# Minibinder variants against a bacterial ribonucleotide reductase activator

The target was the bacterial anaerobic ribonucleoside-triphosphate reductase activating protein.

Target sequence: MYYHSLQIVLQEVPGEVSICFSISGCKIRCQGCHSPFLWKEKSGTALTPSLYNDVLNKYKGFATCVLFMGGEWHKNSLINYLELAQKKGYKTCLYTGEDRIDNKILKSLDWVKTGKWIAHLGGLESKTTNQKFIEVKSNKILNHLFLKPIES

Starting minibinder sequence: NYKSIFRAALRSLDKIRRFLDERYKRAKANPENKELRQILIDVLRQYIKILKEKLKEVGKLSKSSEEFKEKRKRYLKDLEELEKIVDELEGQ

The two are predicted to dock like this:
Amino acid sequence: MYYHSLQIVLQEVPGEVSICFSISGCKIRCQGCHSPFLWKEKSGTALTPSLYNDVLNKYKGFATCVLFMGGEWHKNSLINYLELAQKKGYKTCLYTGEDRIDNKILKSLDWVKTGKWIAHLGGLESKTTNQKFIEVKSNKILNHLFLKPIES
Amino acid sequence: NYKSIFRAALRSLDKIRRFLDERYKRAKANPENKELRQILIDVLRQYIKILKEKLKEVGKLSKSSEEFKEKRKRYLKDLEELEKIVDELEGQ
Repeated sequence: MYYHSLQIVLQEVPGEVSICFSISGCKIRCQGCHSPFLWKEKSGTALTPSLYNDVLNKYKGFATCVLFMGGEWHKNSLINYLELAQKKGYKTCLYTGEDRIDNKILKSLDWVKTGKWIAHLGGLESKTTNQKFIEVKSNKILNHLFLKPIES
Repeated sequence: NYKSIFRAALRSLDKIRRFLDERYKRAKANPENKELRQILIDVLRQYIKILKEKLKEVGKLSKSSEEFKEKRKRYLKDLEELEKIVDELEGQ
């Protein structure tokens, strides 16, 4: 598992301060993809168990959630990383381009964003989006938390 | 109900605001921790940007709602305080 970006983000998981790992090697080729080089699984930095543990320790008491953008194609590694985050007291979230996700992964998530990027439908901020932000335990769709103010 | 949806978004923002207050206290208690200070500066700048965006809609709603008039006053005070905090952290 490799990542090309590690950032602290505030809007991707509403109400959480999230450590965001953007995972390389996405196999879903969304039309209009902005970063085709990210389709190579081994591009970026190797996310080793040691490095991952160091990042979680560094941000313990500061961040509240671990967010993976992609990585579900590394099912066993992703589950291990999500479970470690939960053991350390973090909430967990996955952004995926898939419409459905393996139940073993879902068991380790507080939230999941599903749906590939389709340019004319827009993202989570769009009323026409195919994407869903879901609270896993309740199965509630929470897209309304991403809507922007409407200008008259 | 648009106002109800927007109040839920503001509650999420308010939760992060309280979290940042706790982190600021930790940064003040550990002034030698340059990495913690820089992380906090970056996160505060993101929060301020979001707050400014939400203030536009709060401002529109405040024209016809006493509730949002009070929210506008509170958020403007928060914005001023947070910008001062960023300036202080950058000056260390």

All structures and effects on binding described here were predicted by computer, and none was measured.

## The flanks of the interface

The first variant combined E to Y at position 35 with I to V at position 39, both in binder helix 2. It was predicted to bind about as well as its parent, the starting design. Binder E35 had lain against target K58 and formed a salt bridge with it; Y35 kept the contact without the charge pairing. The shorter V39 still reached target Y59 and F62.

Elsewhere, binder Y47 gained a contact with target L10, binder I5 left target H144, and binder R23 lost its hydrogen bond to the target F62 backbone. The salt bridge seemed dispensable, at least in this combination. Neither mutation was kept.

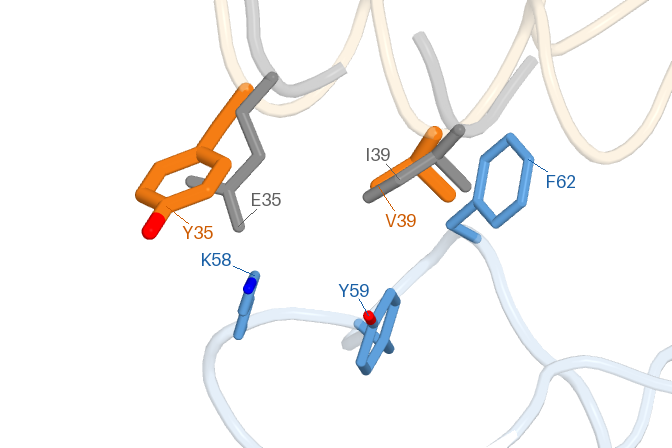
E to Y at position 35 and I to V at position 39, with old side chains in gray, new ones in orange, and target K58, Y59 and F62 in blue. In every panel, a dashed line is a polar contact in that particular model; only those that persist from model to model count as bonds in the text.

With A to L at position 9 in helix 1 and E to K at position 53 in helix 2, the binder was expected to grip the target about as tightly as the parent. Leucine turned the alanine's marginal contact with target L145 into real packing, and binder Y2 picked up target I150. Binder E53 had only grazed target Q11, and K53 found no stable partner. The extra nonpolar contact brought no evident net benefit, and the parent stayed.

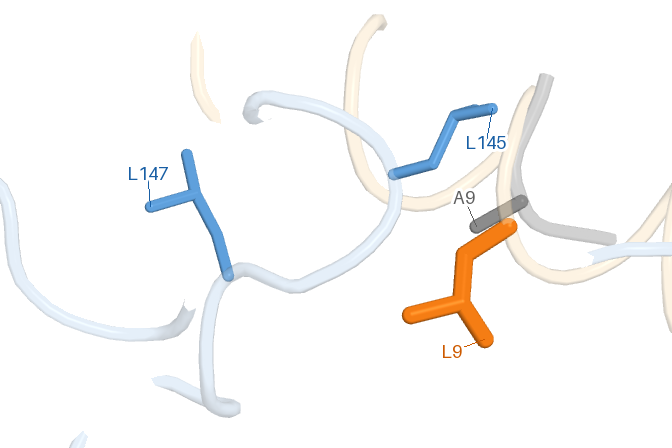
A to L at position 9, beside target L145 and L147.

Three mutations together, I to Q at position 5, F to V at position 6 and L to N at position 36, gave predicted affinity on a par with the parent. In helix 1, binder I5 had rested on target H144, whereas Q5 only brushed target H144, L147 and K148. Neither residue at position 6 engaged the target steadily. In helix 2, N36 sat more firmly against target F62 than leucine had, while binder R23 lost its bond to that residue's backbone. Small gains and losses may have cancelled, and the variant was set aside.

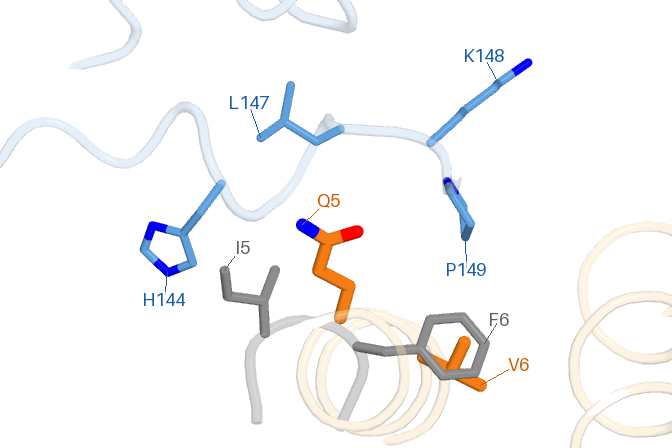
I to Q at position 5 and F to V at position 6, with target H144, L147, K148 and P149.

Set against the parent, the variant with R to Y at position 26 and E to L at position 57 was modelled as binding much the same. Tyrosine gave up the hydrogen bond from binder R26, in helix 1, to the target G61 backbone and made no lasting contact of its own. In helix 2, L57 leaned on target P149 as glutamate had, suggesting that this contact needed no charge. Binder Y2 gained target I150, and binder R23 again lost its bond to target F62. Both mutations were dropped.

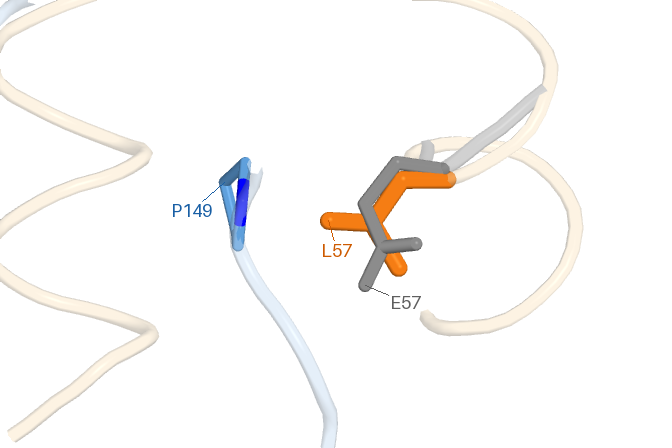
E to L at position 57 near target P149, with the old binder overlaid on the new pose.

## Along the target's N-terminal strand and loop

For E to S at position 53, the computed effect on binding was flat. The glutamate in helix 2 had scarcely reached target Q11, and the shorter serine made no consistent contact. Binder R26 meanwhile added packing against target G61. Together with the earlier lysine, this suggested that position 53 contributed little. The parent was retained.

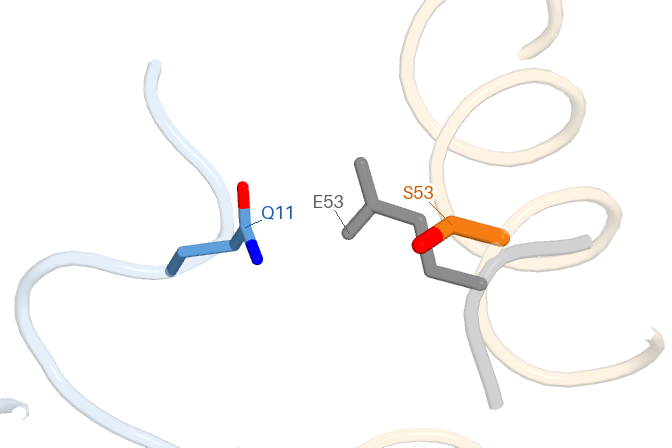
E to S at position 53, near target Q11.

Between the parent and the variant with Q to H at position 46, neither was predicted to be the better binder. The glutamine, in helix 2, had hydrogen-bonded to the backbone of target I8 in a strand. Histidine lost that bond and laid its ring against target L10, apparently an even exchange. Q46 stayed.

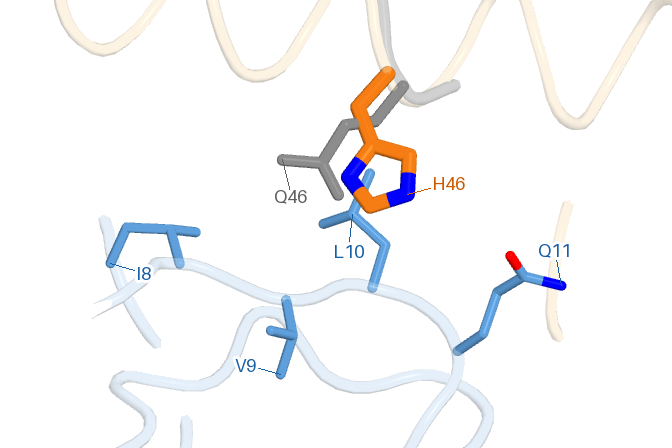
Q to H at position 46, with target I8, V9, L10 and Q11.

The mutant with S to N at position 12 and A to V at position 27, both in helix 1, was expected to bind just about as the parent did. Binder S12 had touched target P14, and N12 touched the neighbouring G15 instead, so either small polar residue seemed to suit this loop. Position 27 had no steady hold on the target as alanine or valine, and binder R23 lost its bond to the target F62 backbone. The pair was not carried forward.

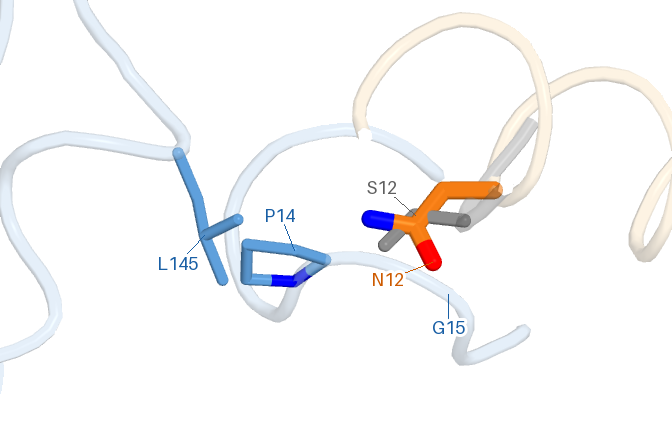
S to N at position 12, with target P14, G15 and L145.

## Around target L10 and F62

Once R to W at position 26 and Y to I at position 47 were made, the binder was predicted to grip far more loosely than the parent. Binder R26 had bonded to the target G61 backbone, and Y47, in helix 2, had lightly touched target L10. The variant could not be placed on the target with confidence, so no new contacts could explain the loss.

Removing the arginine was unlikely to be the whole cause, since tyrosine had been tolerated there. The bulkier tryptophan may have fitted poorly, or the branched isoleucine may have disturbed the binder's own packing, but the two were not separated. Both were discarded.

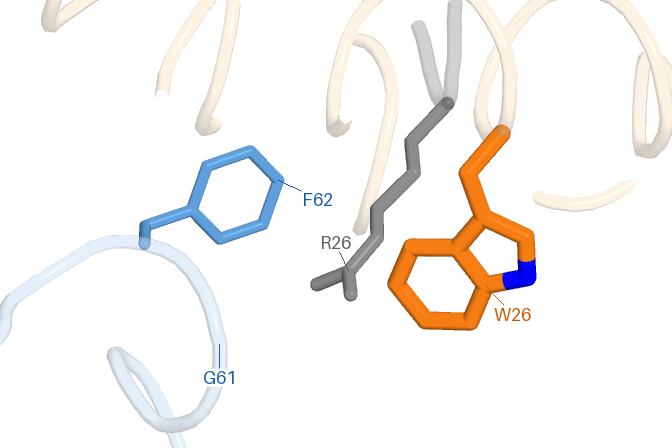
R to W at position 26, with target G61 and F62.

The combination of I to Q at position 5, F to V at position 6 and V to I at position 43 gave a large predicted gain in affinity and became the parent. Binder Q5 traded packing on target H144 for glancing contacts with target H144, F146 and L147. Binder V6 now settled against target L147, and binder Y2 against target L147 and I150. In helix 2, V43 had contacted target I8, L10 and F62, while I43 kept only F62 in this model. Binder I16 gained target V17, binder E35 stopped packing on target K58, and binder R23 lost its bond to target F62.

The same mutations at positions 5 and 6 had been neutral alongside N36, which pointed toward I43. Its extra carbon may have reseated the helices on the target's nonpolar surface. However, I43 was never tested alone, its own contacts did not explain the gain, and N36 could have masked an earlier benefit.

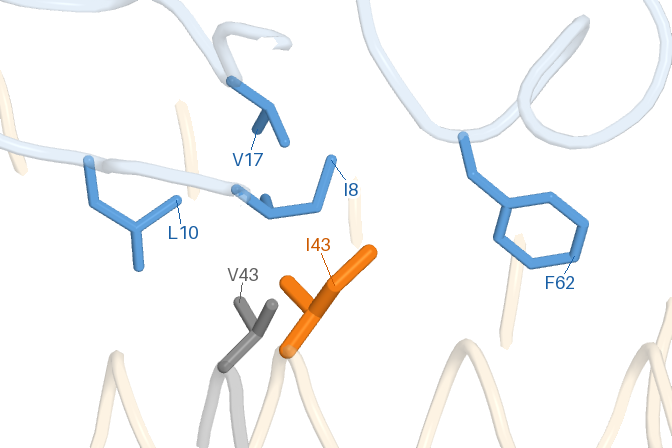
V to I at position 43, with target I8, L10, V17 and F62.

## The target's Q11 to E16 loop and C-terminal tail

Compared with this new parent, the variant with K to E at position 15 was predicted to bind far more weakly. Binder K15, in helix 1, had lain along target G15 and formed a salt bridge with target E16. Glutamate lost the bridge and hardly reached G15. Contacts from binder I16 to target V17 and from binder F19 to target G61 also disappeared. Placing one acid near another probably replaced attraction with repulsion and loosened the neighbouring packing. K15 was retained.

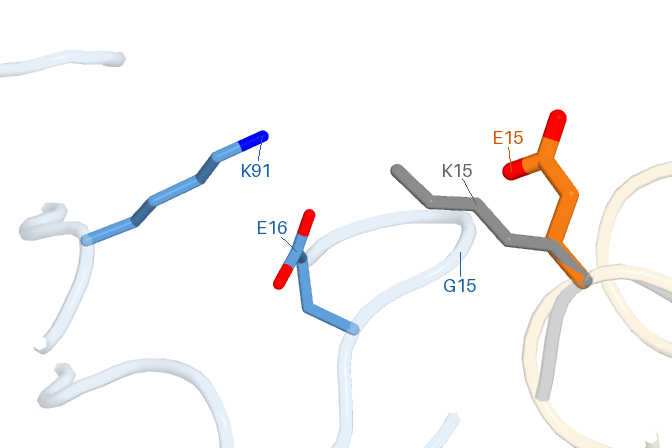
K to E at position 15, with target G15, E16 and K91.

For K to V at position 54, in helix 2, the computed outcome was positive for binding, and this variant became the parent. Lysine had hydrogen-bonded to target Q11 and pressed against target L147, whereas valine only skimmed L147. Binder Q5 gained a hydrogen bond to the target F146 backbone, but binder E57 left target P149 and binder K60 lost its bond to the target I150 backbone. These contacts did not readily explain the improvement. Possibly, removing a long, charged side chain from beside a leucine let the target's tail settle against helix 1.

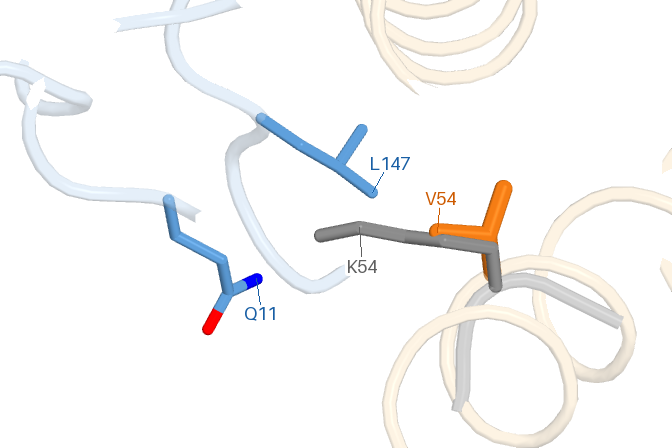
K to V at position 54, with target Q11 and L147.

## The target's strand and F62 loop

Of the parent and the variant with Q to Y at position 46, neither came out ahead in predicted binding. Glutamine had bonded to the target I8 backbone and, in this parent, also touched target L10. Tyrosine gave up the bond and spread across target V9 and L10. As with histidine, ring packing appeared to compensate without adding anything, so the parent was unchanged.

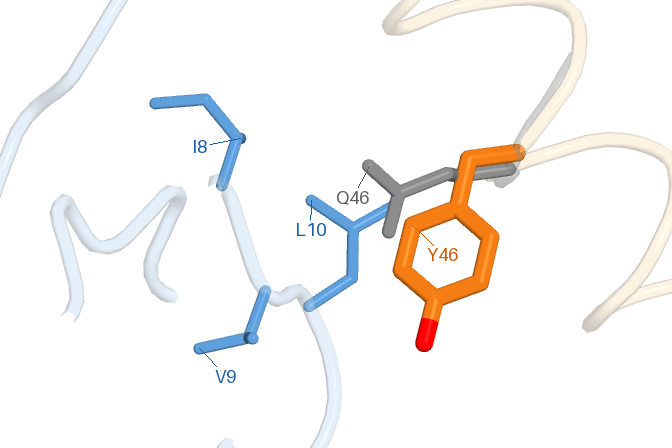
Q to Y at position 46, with target I8, V9 and L10.

The mutant with R to S at position 23 and A to V at position 27 was expected to bind more avidly than the parent, and replaced it. Despite its size, S23 in helix 1 preserved the arginine's hydrogen bond to the target G61 backbone and its contact with target F62, losing only the packing on G61. V27 now reached target F62, which alanine had not. Binder I16 gained target L10, binder F19 gained target A63, and binder R26 bonded to the target K60 backbone.

V27 had made no stable contact in the earlier variant that still carried R23. Shrinking position 23 may therefore have let the helix approach the loop and brought the valine into range, although the two variants also differed elsewhere.

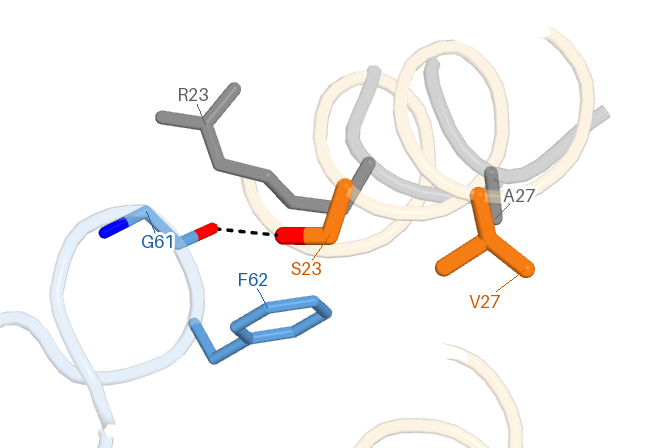
R to S at position 23 and A to V at position 27, with target G61 and F62.

After Q to W at position 46, the modelled grip was about as tight as the parent's. Tryptophan kept the contact with target L10 and lost the hydrogen bond to the target I8 backbone. Even this large ring offered no apparent advantage along the strand, and glutamine remained.

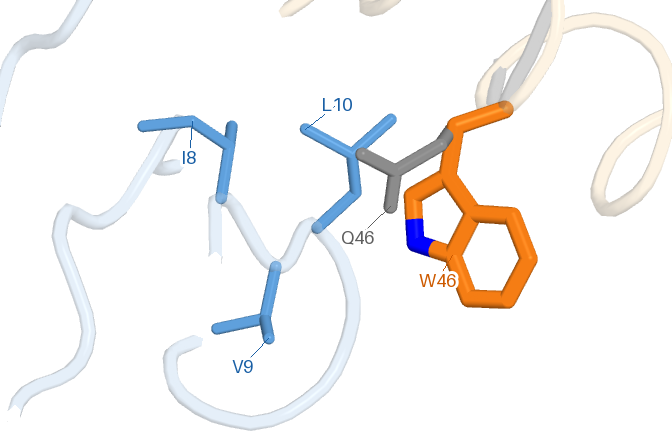
Q to W at position 46, with target I8, V9 and L10.

In helix 1, A to G at position 9, F to S at position 19 and R to E at position 26 together left predicted affinity about level with the parent. Glycine lost the alanine's contact with target L147. Binder F19 had covered target G61, F62, A63 and T64, while serine only grazed F62 and T64. E26 lost the bond to the target K60 backbone, and binder I43 came away from target F62. The contacts did not explain why so much could be removed at so little cost, a caution against judging a residue by how much it touches. The mutations were not kept.

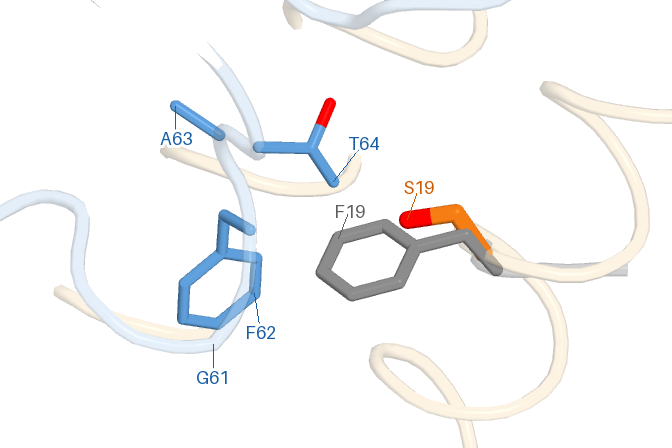
F to S at position 19, with target G61, F62, A63 and T64.

## The whole interface

The best design carried Q5, V6, S23, V27, I43 and V54. It was predicted to bind far better than the starting design, and its interface was modelled with confidence.

Final sequence: NYKSQVRAALRSLDKIRRFLDESYKRVKANPENKELRQILIDILRQYIKILKEVLKEVGKLSKSSEEFKEKRKRYLKDLEELEKIVDELEGQ

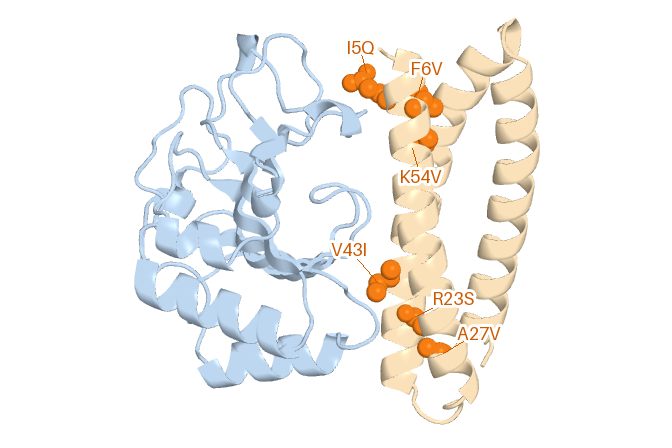
The final complex, with the target in pale blue, the binder in pale orange, and side chains that differ from the start as orange spheres.

The predictions favored two helices presenting mostly nonpolar side chains to three areas of the target. Target F62 was surrounded by binder V27, L36, I39, L40 and I43, with the small S23 bonding to the adjacent backbone. Target I8, L10 and V17 were covered between them by binder I16, I43, Y47 and I50. Target L147 was met by binder Y2, Q5, V6 and A9, and valine was preferred to lysine at nearby binder position 54. The support for Q5, V6 and I43 came as one group, and that for S23 and V27 as another.

Among polar contacts, the predictions most clearly favored lysine at binder position 15, opposite target E16. Binder position 46 accepted either glutamine or an aromatic ring, and positions 9, 12, 19, 35, 53 and 57 tolerated the replacements tried. The changes to avoid, on these predictions, were an acid at binder position 15 and the pairing of tryptophan at position 26 with isoleucine at position 47.